The binder covers a largely helical surface of a bacterial DUF559 domain-containing protein, where hydrophobic and aromatic side chains lie between charged residues and short loops. It is an 83-residue minibinder that lays its first two helices across this surface. All structures here are computed, and every change in binding comes from a model's assessment of predicted interfaces, with nothing measured.

Target sequence: MANEDEISRQTREMLIENARRMRKTPTAAEALLWELLRAKQLMGFKFRRQHIIRTFIVDFYCPACKLVVEIDGPIHKRQMDYDREREANLCAMGYQILRFSNQAVINDIGDVISKISSALFKIWVAKIS

Starting binder sequence: SSELVELAIAAFDAFNEQFKAAMEDVEAREPADQGEDGKRERVRYLKKQLRRFHEFHKALRRVLLESGGDPESIDEALELLRR

A model of the two together, with the target as the first chain:
Amino acid sequence: MANEDEISRQTREMLIENARRMRKTPTAAEALLWELLRAKQLMGFKFRRQHIIRTFIVDFYCPACKLVVEIDGPIHKRQMDYDREREANLCAMGYQILRFSNQAVINDIGDVISKISSALFKIWVAKIS
Amino acid sequence: SSELVELAIAAFDAFNEQFKAAMEDVEAREPADQGEDGKRERVRYLKKQLRRFHEFHKALRRVLLESGGDPESIDEALELLRR
Repeated sequence: MANEDEISRQTREMLIENARRMRKTPTAAEALLWELLRAKQLMGFKFRRQHIIRTFIVDFYCPACKLVVEIDGPIHKRQMDYDREREANLCAMGYQILRFSNQAVINDIGDVISKISSALFKIWVAKIS
Repeated sequence: SSELVELAIAAFDAFNEQFKAAMEDVEAREPADQGEDGKRERVRYLKKQLRRFHEFHKALRRVLLESGGDPESIDEALELLRR
């Protein structure tokens, strides 16, 4: 039986491979949002996609602000407890999380970008005060 | 100071509302072409609005970091929104 370090290493390797796969096969919503966030286009902040935080892969992540942005698909009842626990863990580690539906990204991208921008600015301003 | 933070947030909120409205105008267009050409054109317009937002944020950041938050400098940043 693998020890705790070996299990952690195996889990990390699986997460890395899964993140690579997800980057190669984005949903339409993920592709649109990434096209607007990549290359520091939004307010000069760097974003990463399909980024690993401990045991979680998050859709988009801004390191400078510890801001996570997630695009949620349709939610089934089984997934609601997992999603609550995941969010609680990320919040406990000091990350801020924004969640948007696929429909919001595709049909209301202005609101999505405005909300991300507001979070980035508020975090940044708090650091300089 | 909290006054500087409040002024900066107010300036940002005002610009963010104009930016959101501009993005919504792009979204409200009903493109005749829903193919790849139409999608690329829409993304190009969205990126144009992102560049405006990026320049505003640069200007506001410079004002806040270099001038110590002088209200006249913040008013200058807000004036850039009106161009």

Binder helix 1 runs along the target from about D108 to V125, while helix 2 covers the target's E35, L36 and the loop around M43 before reaching W124 and I128. Each round mutates the incumbent, meaning the best design so far, and is judged against it.

In the first round the binder is changed by L50Y, and what follows for predicted binding is severe impairment. L50, on helix 2, packs against the target's L36. With tyrosine there, the model finds no reliable way to place the binder. A likely reading is that the space suits a leucine and cannot take a long, rigid aromatic ring.

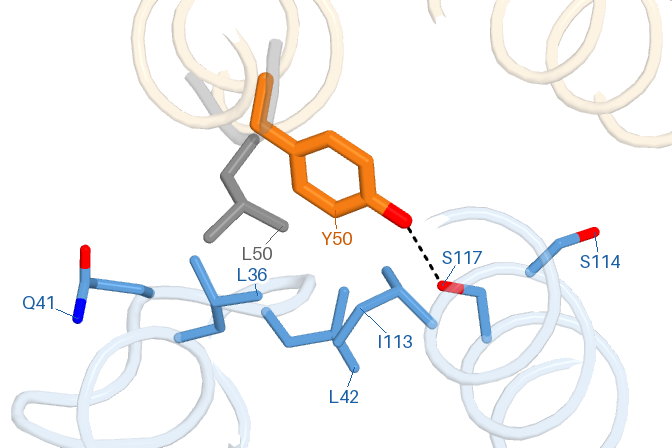
L50Y with the target's L36, Q41, L42 and I113, showing the old side chain in gray, the new one in orange and target residues in blue. Dashes in these pictures mark polar contacts in a single prediction; only those that persist from model to model count as bonds in the text.

In the K47T variant, the modelled bond with the target is weaker than in the incumbent. K47 reaches from helix 2 to lie against the target's E35 and Q41 and forms a salt bridge with E35, though it also comes near the positive R38. Threonine only grazes the target's L36 and Q41. Shedding the repulsion from R38 apparently does not make up for losing the salt bridge and the packing of the long lysine chain.

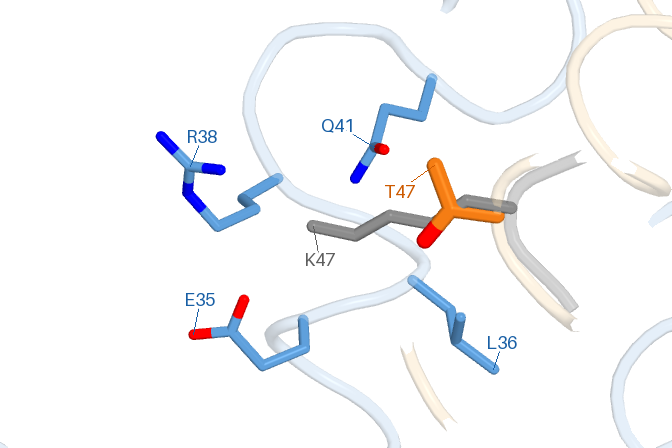
K47T beside the target's E35, L36, R38 and Q41.

L64R is predicted to be strongly affinity-reducing. L64, on helix 2, rests on the target's W124 and I128, and the arginine variant has no dependable bound arrangement. Arginine is longer than leucine and brings a charge to a greasy patch, and either property could be the trouble.

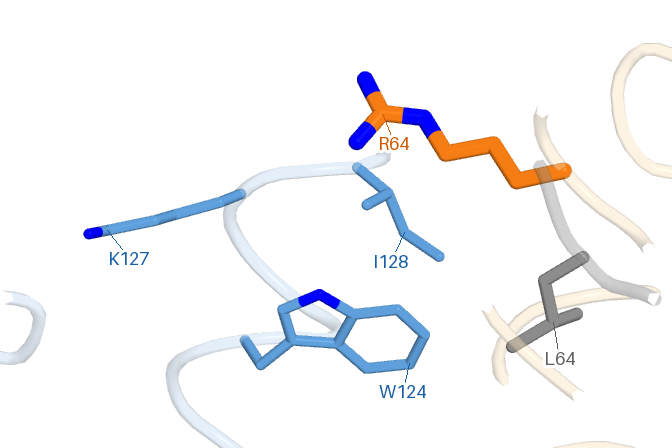
L64R with the target's W124, K127 and I128.

Put simply, L46A+L64D is expected to make this binder stick to the target less tightly. On helix 2, L46 packs against the target's L36 and I109, whereas alanine reaches only L36. Aspartate at binder position 64 keeps the contact with the target's I128 but gives up W124.

The rest of the interface adjusts. The binder's F19 gains the target's G110 and its L60 gains W124, while its K20 stops packing on D111, its M23 leaves I113 and its E24 moves away from the like-charged D108. Both mutations remove hydrophobic surface, which plausibly explains the decline, but their shares cannot be separated.

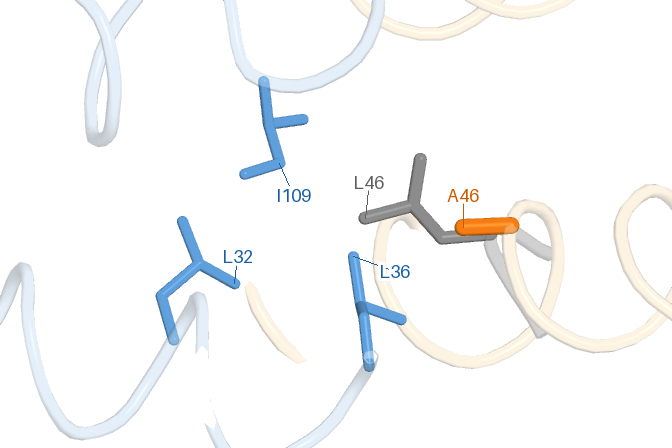
L46A with the target's L32, L36 and I109.

The computed outcome of V43P+K47M is a large loss of binding, and the complex can no longer be modelled with confidence. The binder's V43 only brushes the target's L32 and E35, but it sits in helix 2, where proline removes a backbone hydrogen bond and tends to cause a kink. Methionine at binder position 47 retains a long chain but cannot form the salt bridge with the target's E35. Either a distorted helix or the missing charge could contribute.

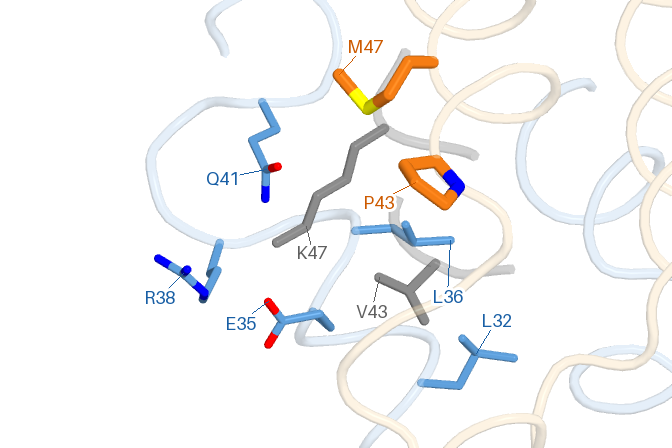
V43P+K47M, laid onto the earlier design's pose, with the target's L32, E35, L36, R38 and Q41.

The predicted effect of M23L+R42A on binding is highly detrimental. M23, on helix 1, lies over the target's G110 and I113, and R42, on helix 2, donates a hydrogen bond to the backbone of the target's I106. The variant yields no trustworthy pose. Alanine cannot make that hydrogen bond, and branched leucine may fit less easily than flexible methionine against the target helix, but neither mutation is tested alone.

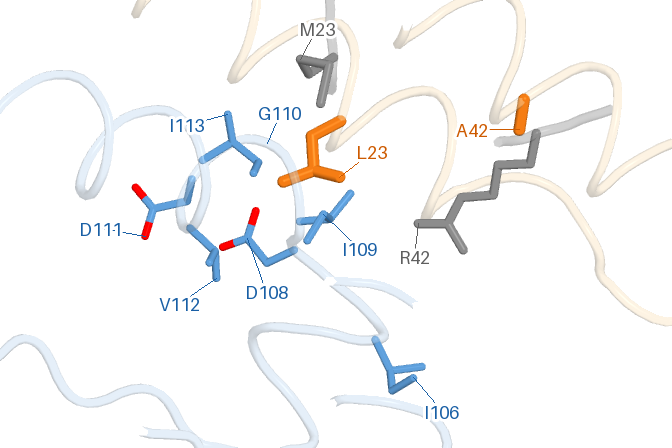
M23L+R42A, laid onto the earlier design's pose, with target residues including I106, G110 and I113.

Next the binder is changed by L50F, and modelled binding is badly impaired. Leucine's contact with the target's L36 again gives way to a complex with no settled placement. Phenylalanine lacks tyrosine's hydroxyl yet fares just as poorly, which points to the size and shape of the ring as the problem. Being hydrophobic is apparently not enough at this position.

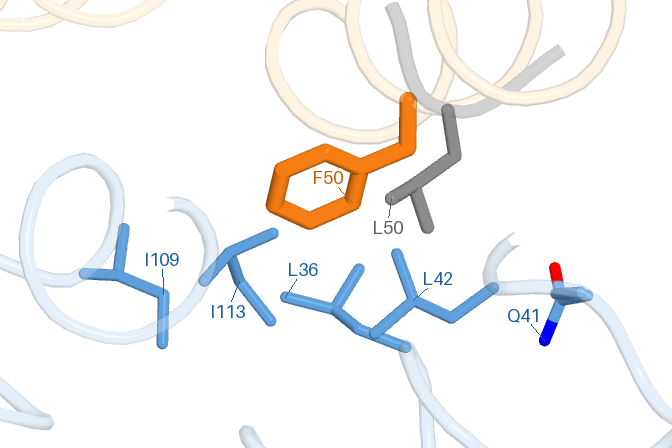
L50F among the target's L36, Q41, L42, I109 and I113.

With F53R, the predicted bond with the target is far weaker than in the incumbent. F53 projects from helix 2 onto the target's L42, M43 and S117, spanning a loop and a helix. The model cannot dock the arginine variant convincingly. The mutation probably costs the packing of the ring and also places a charge where none of those neighbors can neutralize it.

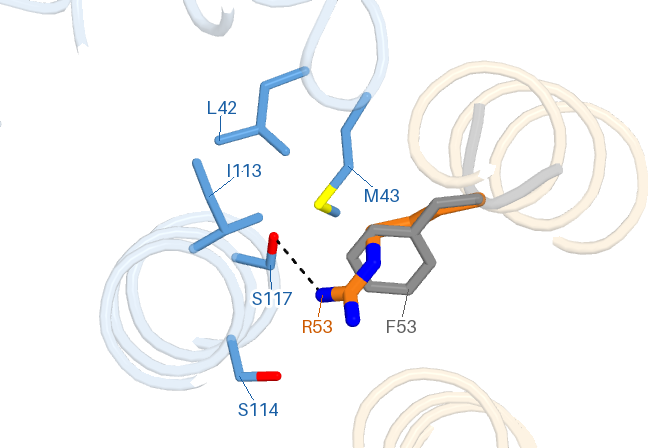
F53R with the target's L42, M43, I113 and S117.

F12Y+E27D is computed to be affinity-reducing. Both positions are on helix 1. F12 packs against the target's M43, S117, S118 and F121, of which tyrosine keeps only F121. E27 lies against the target's D108 and I109 and hydrogen-bonds to the backbone of I109 and G110. The shorter aspartate loses these contacts while staying close to the negative D108.

Between the two sites, the binder's N16 loses its packing and backbone hydrogen bond with the target's S114, and its K20 no longer packs on D111. Helix 1 seems to sit less snugly overall, and either mutation could be responsible.

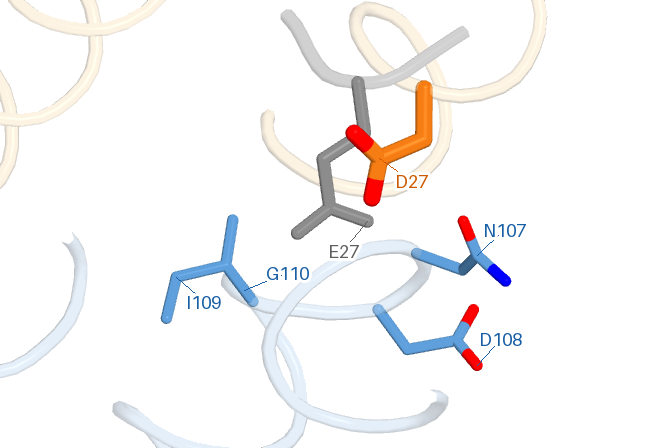
E27D beside the target's N107, D108, I109 and G110.

In short, S73I is expected to make the binder stick more tightly. Position 73 is on binder helix 3, and neither serine nor isoleucine makes a lasting contact with the target. Elsewhere, the binder's M23 drops its contact with the target's I113 and its H57 drops F45, so the contacts do not explain the gain. An effect on the binder's own fold is possible but unproven. The S73I design becomes the incumbent.

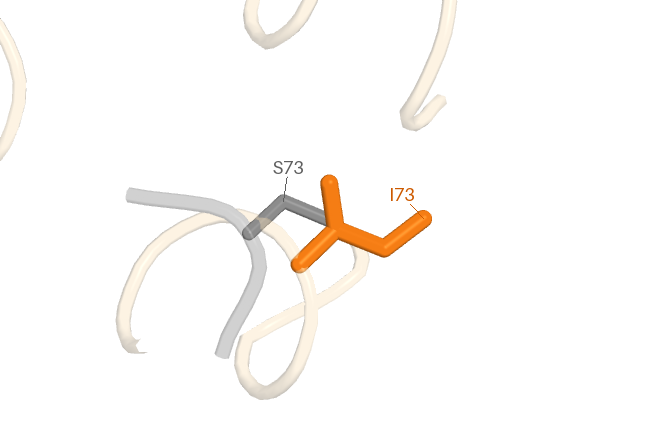
S73I, with no target residue close enough to be drawn.

The predicted outcome of E79N is no real change in binding. This position is also on binder helix 3 and stays clear of the target as either glutamate or asparagine. Removing a charge away from the interface seems to matter little, and the mutation is not kept.

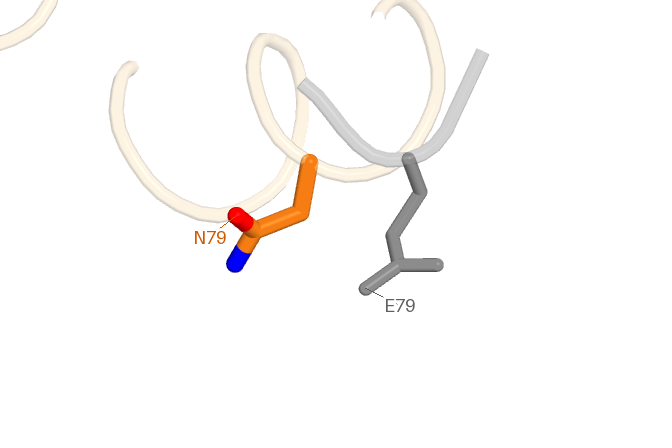
E79N, with the old binder laid onto the new pose and no target residue near enough to draw.

The modelled effect of L64Y is severely detrimental. Leucine's packing on the target's W124 and I128 is replaced by an uncertain pose. An aromatic ring might seem a natural partner for tryptophan, but tyrosine does as poorly as arginine. Both are bigger than leucine, whereas the variant containing the small aspartate stayed docked, though with weaker predicted binding. Together these results suggest limited room and a preference for a compact hydrophobic side chain.

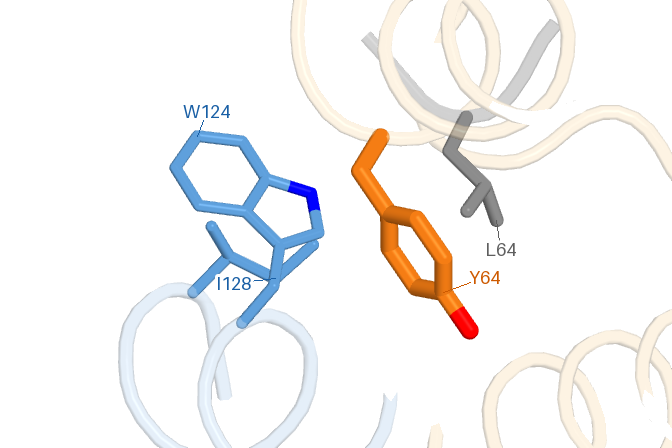
L64Y against the target's W124 and I128.

The binder is then changed by F12Y+L60M, and what follows for computed binding is heavy impairment. This time tyrosine at binder position 12 packs on the target's S117, S118 and F121 and adds a hydrogen bond to the backbone of S117, but it again loses M43. On helix 2, L60 packs against the target's F121, which methionine only skims, and the binder's H57 loses F121 as well.

The new hydrogen bond evidently does not offset the poorer cover of these hydrophobic target residues. Both variants containing F12Y do worse, but each carries a second mutation, so tyrosine cannot be blamed on its own.

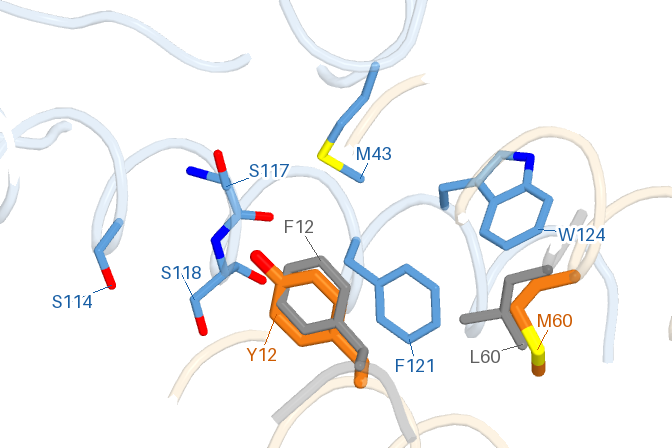
F12Y+L60M with target residues including M43, S117, S118 and F121.

In the H57F variant, the bond with the target is predicted to be stronger than in the incumbent. H57, on helix 2, packs against the target's M43 and F121 and hydrogen-bonds to the backbone of M43. Phenylalanine gives up that bond, keeps both packing contacts and also reaches the target's F45 and W124. Nearby, the binder's H54 now packs on the target's G44.

The site is lined with methionine and aromatic rings, so fuller nonpolar contact is probably worth more here than histidine's polar interaction. H57F joins S73I in the incumbent.

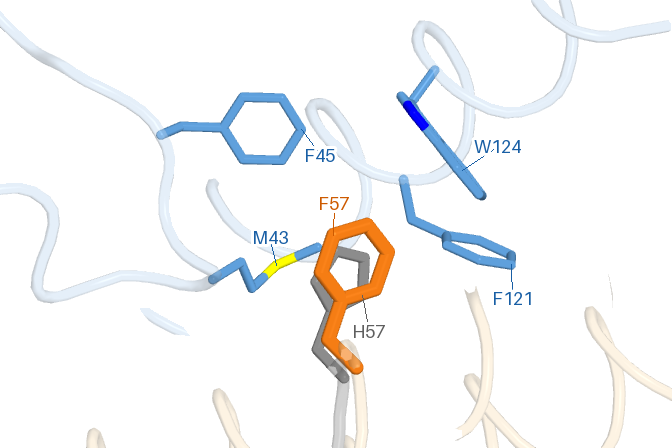
H57F among the target's M43, F45, F121 and W124.

E27Q is modelled as affinity-neutral. In the current incumbent, the only notable interaction of the binder's E27 is its unfavorable closeness to the target's D108. Glutamine removes the like charge but makes only glancing contact with the target's N107 and D108. Relieving this repulsion without adding a firm contact appears to achieve little, and E27 stays.

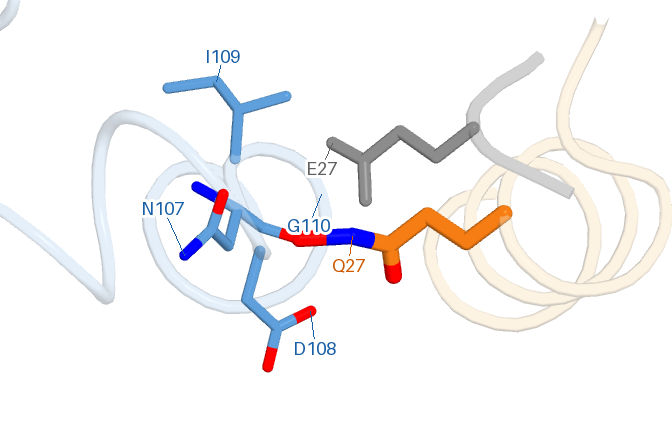
E27Q beside the target's N107, D108, I109 and G110.

Put simply, E24R+Q49L is expected to make the binder hold the target more tightly. E24, on helix 1, sits close to the target's D108, and arginine turns that repulsion into a salt bridge. Position 49, on binder helix 2, has no stable target contact as glutamine or leucine. The binder's K20 gains packing on the target's G110 and its E27 on I109, while its L46 loses I109.

The charge reversal is the most visible explanation, but leucine could also help by stabilizing its helix, and the two are not tested separately. Both are carried forward.

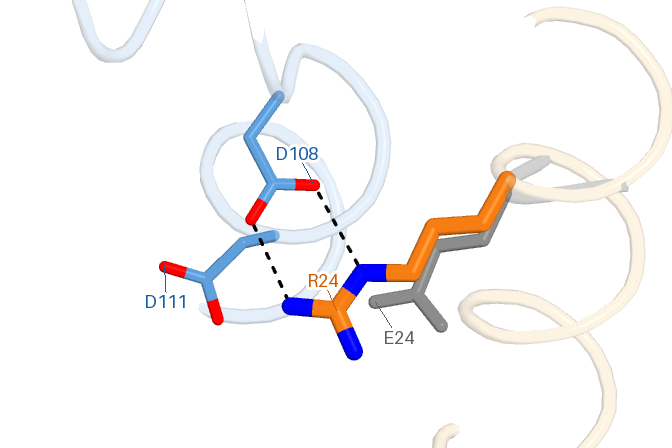
E24R with the target's D108 and D111.

The best design overall is S73I+H57F+E24R+Q49L. Its interface is modelled with confidence, and its predicted binding is far better than that of the starting design.

Final binder sequence: SSELVELAIAAFDAFNEQFKAAMRDVEAREPADQGEDGKRERVRYLKKLLRRFHEFFKALRRVLLESGGDPEIIDEALELLRR

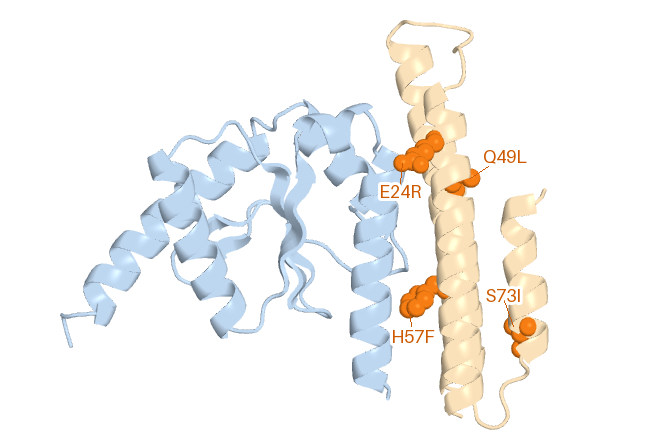
The whole final complex, with the target in pale blue, the binder in pale orange and side chains that differ from the start as orange spheres.

Against this target, the predictions favor close hydrophobic cover of M43, F45, F121, W124 and I128. The binder supplies it with phenylalanine at positions 12, 53 and 57 and leucine at 60 and 64, supported in the final model by I9, R61 and L65. Leucines at binder positions 46 and 50 cover the target's L36, and the binder's F19 and M23 cover its I113. Around this core, the favored design sets positive side chains against the target's acids, pairing K47 with E35, K20 with D111 and R24 with D108, while the binder's N16 hydrogen-bonds to the target's S114. Isoleucine at binder position 73 is also favored, for reasons the interface does not reveal.

The predictions argue against aromatic rings at binder position 50, arginine or tyrosine at 64, arginine at 53 and giving up the lysine at 47. Proline within helix 2, tyrosine at 12, methionine at 60 and the changes tried at 23, 42 and 46 also call for caution, although the evidence against them comes only from paired mutations.